# Redesigning a minibinder for a Planctomycetia sigma factor domain protein

The target was an RNA polymerase sigma factor 70 region 4 type 2 domain-containing protein from Planctomycetia.

Target sequence: MSEQREDRTEAVGPELLGRMIDRHGPALRLYAGQLCDCPDDVVQDALVELARCQVAPRHPLAWLYRAVRFRAMSARRSAKRRKRYETESARQRPASVTDPGAVDAQPVTAALESLPTRQREVVVAHIWGGLTFDQIGRLVGTSASTAHRRFKAALSAIREKLVQSCPEKS

Starting minibinder sequence: SLFTAFLIPYAFADDEDDASYYAQRLARATRGGFDEDEVKEILEEFLEDIPDRSEKEKRVARRLLERYIERR

Co-folded model of the target and the binder:
């Protein structure tokens, strides 16, 4: 009985794509949501693009984050242009966004949302996305050491905000 | 969302390995067969593993995690 192991790089097949969606989809949507208001569409479009690659990227997860980031930033710029035109052109009431009452998670969510976008995306990419700081550096255009410092600064800022929002005595 | 509750161990832990360890334990304890006593044990162990944090910081971490437990 002989055992053979062959590593092959080929197109992303339906089974691999399905496992990537199941395993990484929620984190990708969370990451895209830090950058735009249409995370589901952005992530879906990035996955379609991955499925169309003739040769699978060497690092499919890192590739997905880059594609998602590019698409989310593009969508963000387009949404800003539309909102500005709609505000100036239409005398319609602005679309209201219902803020659901997530009571127990609200201080944590608020603390994350209080961060600059550059810090939020590093936190989400590392904690939920599982990207290394080298991968994050390539994603956002900085060094691994700078990505790591940004991550630590973000966590310190989050801790400070959480301590502020929970007074020492009630 | 419930995803953001994983920030609590990361915000308060002394190092990332501890943060990741406790965040994953909390996630597992609350995903399927949630057990309030098990989550409280994880919380107590976590608070013992952050000796560099001030007493105020430890009280805040405890309160945030307890609210997460109650909401679940």
């Amino acid at each position: 009985m002989s055992e053979q192991r062959e590593d092959r790089t080929e197109a992303v097949g339906p089974e691999l794509l399905g496992r990537m969606i199941d395993r990484h989809g929620p984190a990708l949507r969370l990451y895209a949501g830090q950058l735009c208001d249409c995370p589901d569409d952005v992530v879906q479009d990035a996955l379609v693009e991955l499925a169309r690659c003739q040769v699978a990227p060497r690092h499919p997860l890192a590739w997905l984050y880059r594609a998602v980031r590019f698409r989310a930033m593009s969508a963000r710029r387009s949404a800003k242009r539309r909102k500005r035109y709609e505000t100036e052109s239409a005398r319609q009431r602005p679309a209201s966004v219902t803020d659901p009452g997530a009571v127990d998670a609200q201080p944590v969510t608020a603390a994350l949302e209080s961060l600059p976008t550059r810090q939020r995306e590093v936190v989400v990419a590392h904690i939920w996305g599982g990207l290394t700081f080298d991968q994050i550096g390539r994603l956002v255009g900085t060094s691994a050491s700078t990505a790591h410092r940004r991550f630590k600064a973000a966590l310190s800022a989050i801790r400070e905000k959480l301590v502020q929002s929970c007074p020492e005595k009630s | 969302s419930l995803f953001t509750a994983f920030l609590i161990p990361y915000a308060f832990a002394d190092d990332e390995d501890d943060a990741s360890y406790y965040a994953q334990r909390l996630a597992r304890a609350t995903r399927g067969g949630f057990d309030e006593d098990e989550v409280k044990e994880i919380l107590e162990e976590f608070l013992e593993d952050i000796p560099d944090r001030s007493e105020k910081e430890k009280r805040v971490a405890r309160r945030l995690l307890e609210r997460y437990i109650e909401r679940r």

The binder's first helix lay against a largely hydrophobic target surface that included Val108, Ile127, Trp128, Phe151 and Leu155. Its fourth helix covered target Leu162, Val163 and Cys166, and both helices met target Arg159. Residues numbered above 72 always belong to the target.

All structures and binding effects described here were computed, and none was measured. Each round applied swaps to the working design, the best one found up to then.

## Round 1: alanine 11 to leucine, glutamate 16 to serine, arginine 59 to tyrosine

These swaps were far inferior to the starting design by the score. In helix 1, Leu11 reached target Leu155 and Ile158, but the binder shifted, and its Leu7, Ile8 and Phe12 each lost packing. Ser16 gave up a hydrogen bond to target His126, while Tyr59 met Cys166. The bulkier leucine may have displaced its helix.

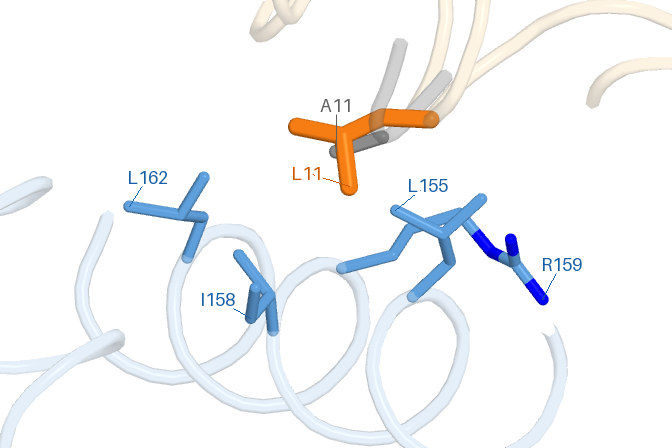
Alanine 11 to leucine, with the old side chain gray, the new one orange, and target Leu155, Ile158, Arg159 and Leu162 blue. These views use one predicted model apiece and draw its polar contacts as dashes; the text counts only contacts that most of the models share.

## Round 2: tyrosine 10 to phenylalanine, arginine 53 to tyrosine, leucine 64 to glutamate

By the score, this variant was far inferior. Binder Phe10 and Tyr53 kept their predecessors' packing partners, but Glu64 in helix 4 lost target Leu162 and Cys166 and lay against Pro107 and Val108. Placing a charge on this nonpolar surface was a likely cost.

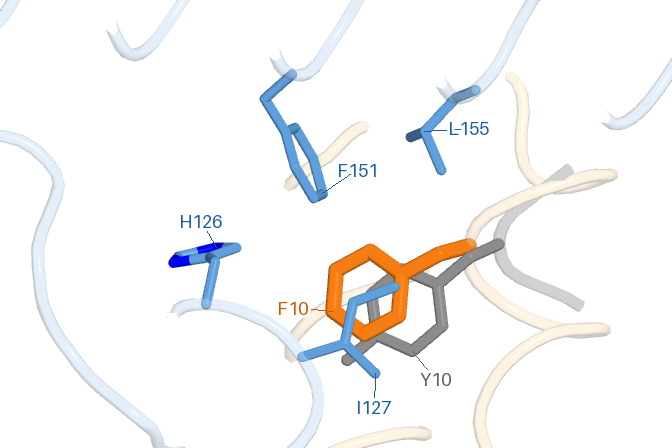
Tyrosine 10 to phenylalanine, beside target His126, Ile127, Phe151 and Leu155.

## Round 3: phenylalanine 3 to glycine, leucine 7 to isoleucine, alanine 11 to tyrosine

The result was far inferior by the score, and the binder could not be placed reliably. Its Phe3 had covered target Pro26, Leu30 and Trp128, and Leu7 had touched Val108, Trp128 and Ile158. Lost packing or crowding at position 11 could have been responsible.

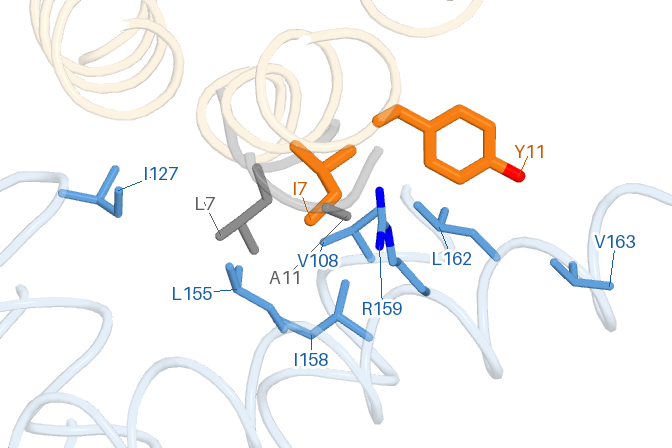
Leucine 7 to isoleucine and alanine 11 to tyrosine, with target Val108, Ile158 and Arg159.

## Round 4: valine 60 to tryptophan

This swap alone made the design far inferior by the score. Val60, in helix 4, had nestled against target Leu162, Val163 and Cys166. Tryptophan gave no dependable binding arrangement, suggesting too little room for its double ring.

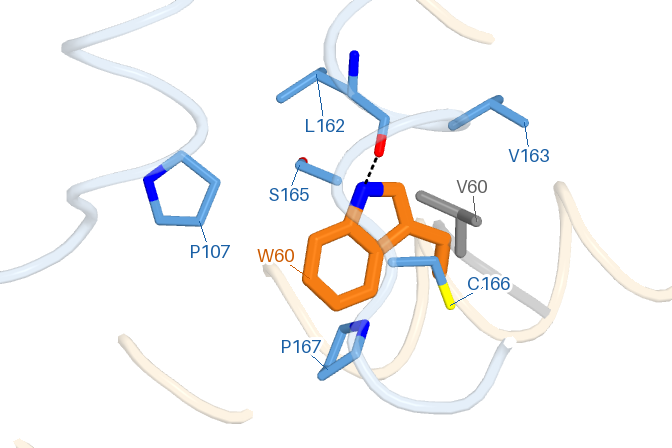
Valine 60 to tryptophan, near target Leu162, Val163 and Cys166.

## Round 5: leucine 7 to methionine, arginine 63 to tyrosine, arginine 71 to tryptophan

The combination was inferior by the score. Binder Met7 added target Val123 and Ile127 to leucine's contacts, and Tyr63 rested on Cys166 and Pro167. Trp71, however, forfeited arginine's salt bridge to target Asp104. The added packing apparently did not repay the other changes.

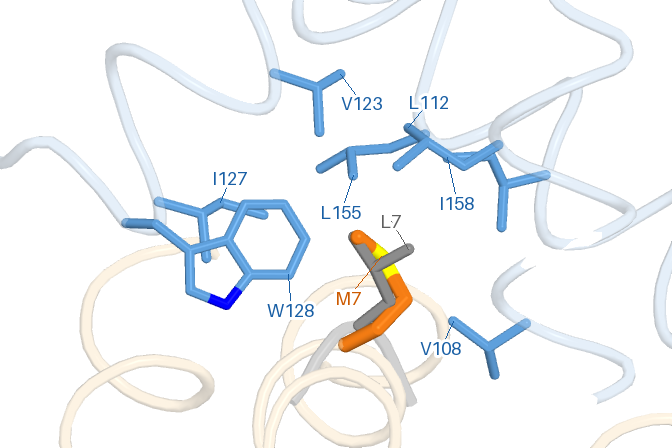
Leucine 7 to methionine, among target Val108, Val123, Ile127, Trp128 and Ile158.

## Round 6: threonine 4 to alanine

The score was essentially unchanged. Early in helix 1, alanine touched target Val108 as threonine had, so the hydroxyl group seemed dispensable.

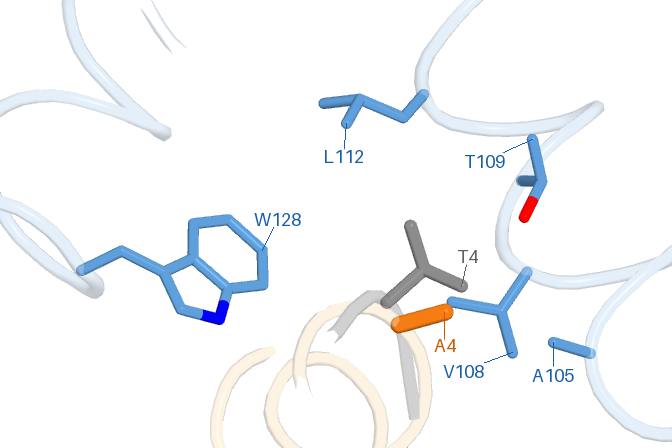
Threonine 4 to alanine, near target Ala105, Val108 and Trp128.

## Round 7: threonine 4 to isoleucine

Isoleucine came out about level with the working design. It traded target Val108 for Leu30, Ala105 and Trp128. Reaching more hydrophobic neighbours brought no evident benefit, suggesting a tolerant position.

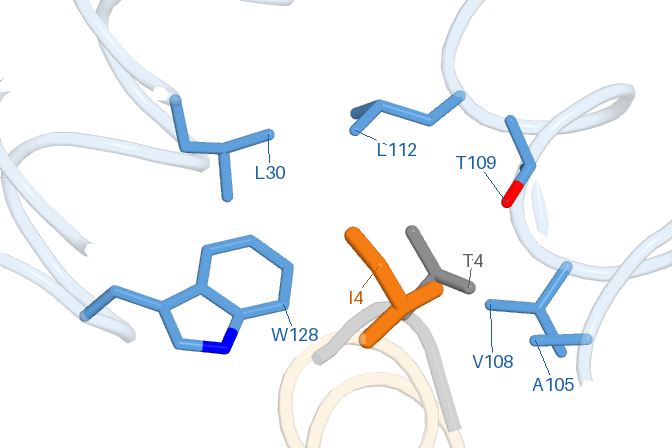
Threonine 4 to isoleucine, with target Leu30, Ala105, Val108 and Trp128.

## Round 8: phenylalanine 12 to arginine, glutamate 57 to tyrosine, arginine 67 to aspartate

This set proved far inferior by the score and yielded no trustworthy complex. Binder Phe12 had leaned on target Arg159 and Leu162, Glu57 had formed a salt bridge with Arg159, and Arg67 had touched Asp104. The swaps removed that bridge and probably brought like charges toward both Arg159 and Asp104.

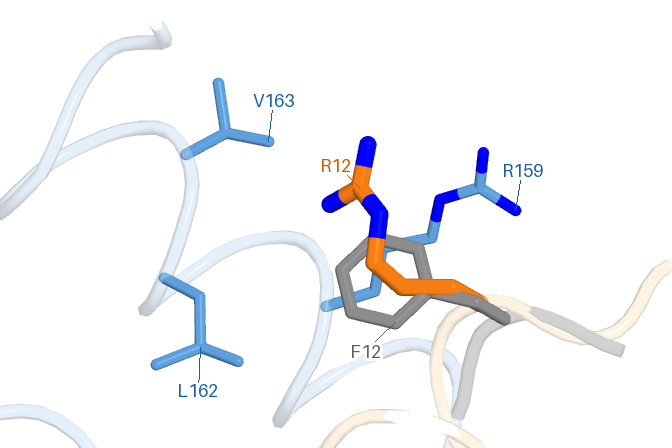
Phenylalanine 12 to arginine, beside target Arg159, Leu162 and Val163.

## Round 9: valine 60 to glutamate

Glutamate was far inferior to valine by the score, and the binder's placement became uncertain. The nonpolar patch around target Leu162 and Val163 presumably could not compensate a carboxylate for the water it would have to shed.

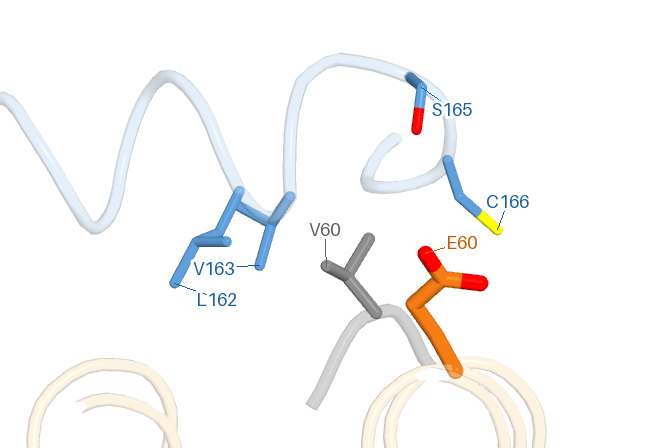
Valine 60 to glutamate, near target Leu162, Val163 and Cys166.

## Round 10: phenylalanine 6 to tyrosine, isoleucine 8 to leucine, tyrosine 68 to alanine

By the score these swaps were inferior, so the starting sequence remained the working design. Binder Tyr6 and Leu8 still met target Trp128 and Val108 respectively, and position 68 stayed peripheral. Binder Ala11 lost its packing against Arg159, but the contacts offered no clear explanation.

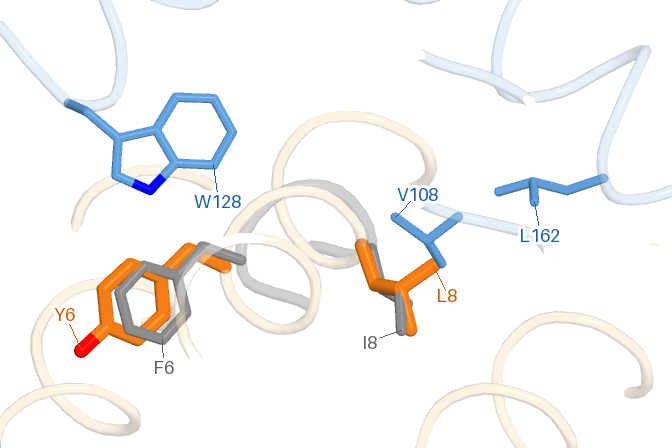
Isoleucine 8 to leucine and phenylalanine 6 to tyrosine, with target Val108, Trp128 and Leu162.

## Round 11: tyrosine 10 to tryptophan, serine 20 to alanine, lysine 56 to arginine

This variant was superior by the score, and all three swaps entered the working design. In helix 1, Trp10 kept target Ile127, Phe151 and Leu155 and added His126, while binder Glu16 moved its hydrogen bond from His126 to His148. Arg56 still touched target Val163, and Ala20 made no lasting contact.

The broader ring may have covered this patch more fully, and alanine may have steadied helix 2, but no swap was tested alone.

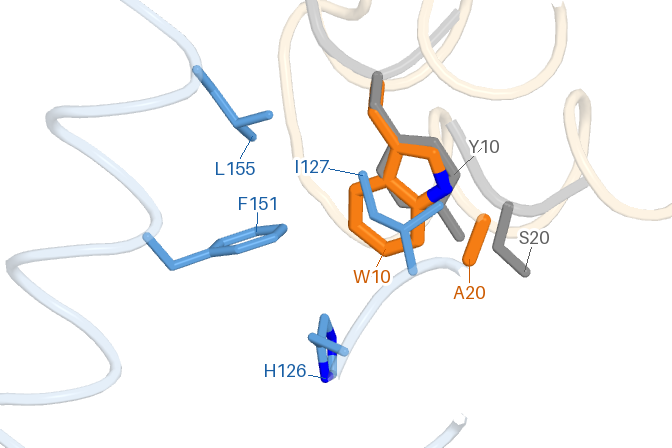
Tyrosine 10 to tryptophan and serine 20 to alanine, with target His126, Ile127, Phe151 and Leu155.

## Round 12: phenylalanine 3 to tryptophan, glutamate 57 to arginine, arginine 67 to asparagine

Against the new working design, this was far inferior by the score. Binder Trp3 added target Ala27, and Asn67 lost only a glancing contact. Arg57 replaced the salt bridge to target Arg159 with a like charge, and binder Ala11 and Phe12 stopped packing there. Repulsion was the likeliest cause.

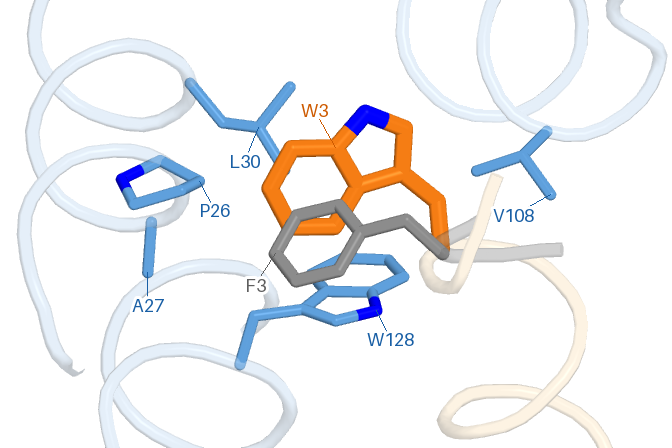
Phenylalanine 3 to tryptophan, beside target Pro26, Ala27, Leu30 and Trp128.

## Round 13: valine 60 to isoleucine

The swap was inferior by the score. Binder Ile60 kept target Val163 and Cys166 but lost Leu162, and new polar contacts from binder Arg56 and Arg59 did not make up the difference. Since isoleucine is also hydrophobic and branched, size and shape appeared to matter here.

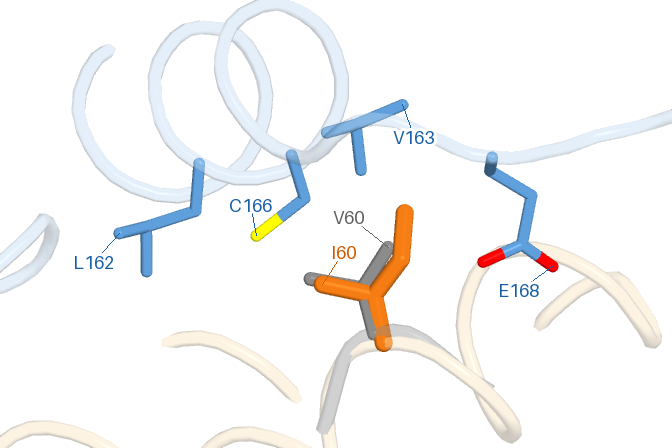
Valine 60 to isoleucine, with target Leu162, Val163, Cys166 and Glu168.

## Round 14: phenylalanine 3 to methionine, glutamate 16 to asparagine, arginine 67 to histidine

The score hardly moved, and the swaps were not kept. Binder Met3 preserved phenylalanine's contacts, while Asn16 lost the hydrogen bond to target His148. His67 met target Asp104, and binder Arg59 paired with Glu168. These effects were presumably small or cancelled out.

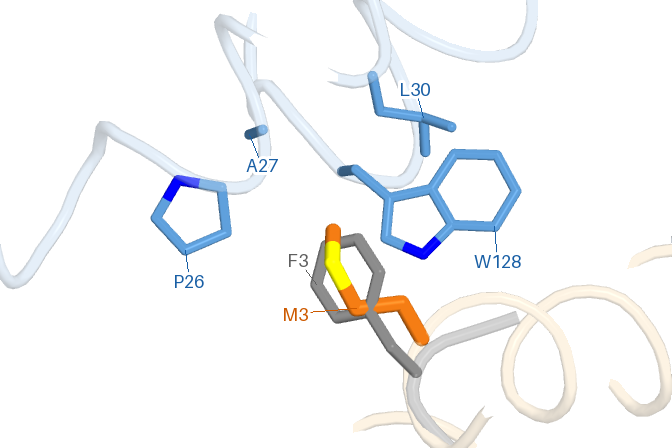
Phenylalanine 3 to methionine, near target Pro26, Ala27, Leu30 and Trp128.

## Round 15: arginine 71 to lysine

Lysine scored on a par with arginine and was not adopted. In this working design, Arg71 at the end of helix 4 only grazed target Asp104, so lysine's lack of a stable contact probably cost little.

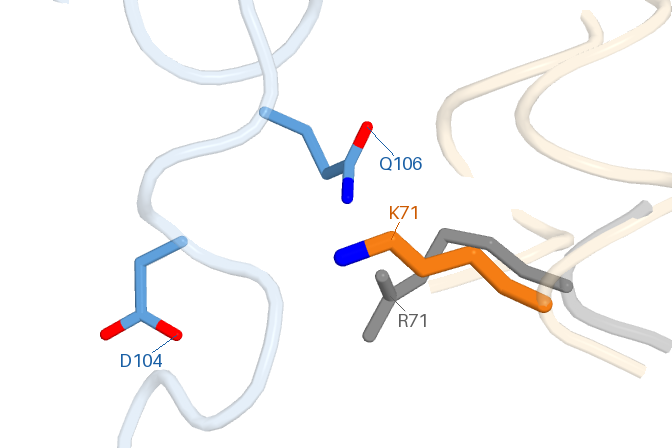
Arginine 71 to lysine, with target Asp104 and Gln106.

## Round 16: phenylalanine 6 to isoleucine

Isoleucine was superior by the score and was carried forward. In helix 1 of the working design, Phe6 had only brushed target Trp128, whereas Ile6 settled against both Ile127 and Trp128. Binder Thr4 also reached Trp128, and Arg59 gained a salt bridge to target Glu168. The compact, branched side chain probably fitted this surface better than a flat ring.

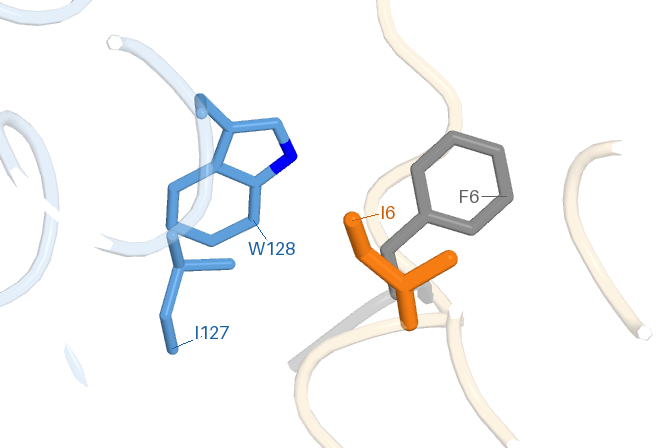
Phenylalanine 6 to isoleucine, beside target Ile127 and Trp128.

## Round 17: isoleucine 6 to glycine, glutamate 57 to lysine, arginine 67 to tyrosine

The outcome was far inferior by the score. Binder Tyr67 gained a hydrogen bond to the backbone of target Ala105 and lay against Gln106 and Pro107. But Gly6 scarcely reached Ile127 and Trp128, and Lys57 lost the salt bridge to Arg159. Those losses, perhaps with glycine loosening helix 1, likely outweighed the new contacts.

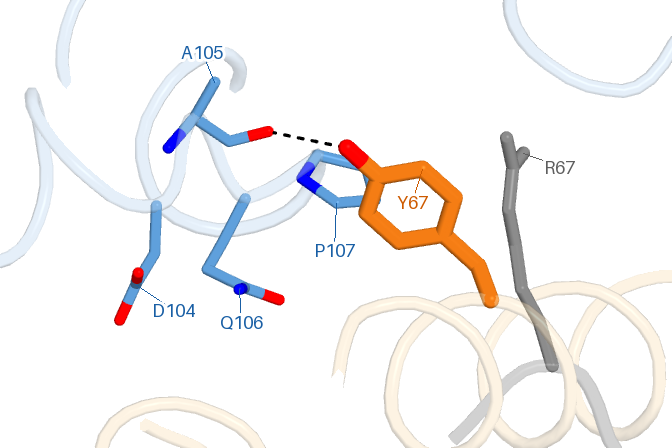
Arginine 67 to tyrosine, with target Asp104, Ala105, Gln106 and Pro107.

## The resulting design

The best design came from round 16 and was far superior to the start by the score, with a confidently predicted interface. It combined phenylalanine 6 to isoleucine, tyrosine 10 to tryptophan, serine 20 to alanine and lysine 56 to arginine.

Final sequence: SLFTAILIPWAFADDEDDAAYYAQRLARATRGGFDEDEVKEILEEFLEDIPDRSEREKRVARRLLERYIERR

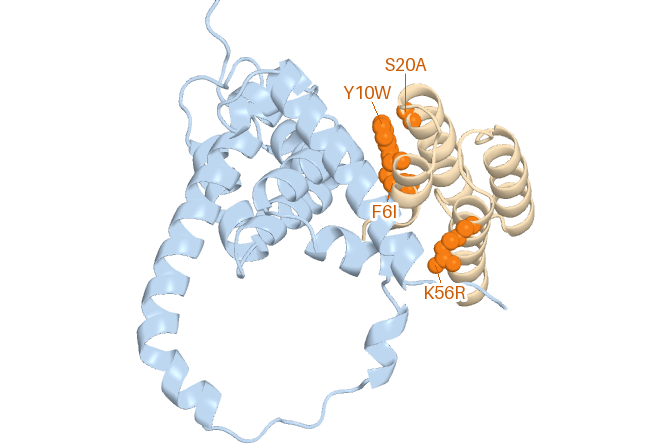
The whole final complex, with the target pale blue, the binder pale orange and the side chains that differ from the start as orange spheres.

## What this target wants from a binder

The predictions favored a closely fitted hydrophobic face on binder helix 1: branched Ile6 against target Ile127 and Trp128, aliphatic Leu7 and Ile8 on Val108, broad Trp10 across His126, Ile127, Phe151 and Leu155, and small Ala11 with aromatic Phe12 at Arg159. On helix 4, they favored compact Val60 and nonpolar Leu64 around target Leu162. Single swaps supported the choices at positions 6 and 60, while the rest were inferred from grouped swaps and contacts.

Around that core, the favored design matched charges, with binder Glu57 facing target Arg159 and binder Arg56 and Arg59 facing Glu168. Binder positions 4 and 71 tolerated the single swaps tried.

The predictions argued against bulk at binder positions 11 and 60, acidic residues at 60 and 64, positive charge at 12 and 57, and glycine in place of packing side chains. New contacts seldom improved predicted binding when established ones were lost in exchange.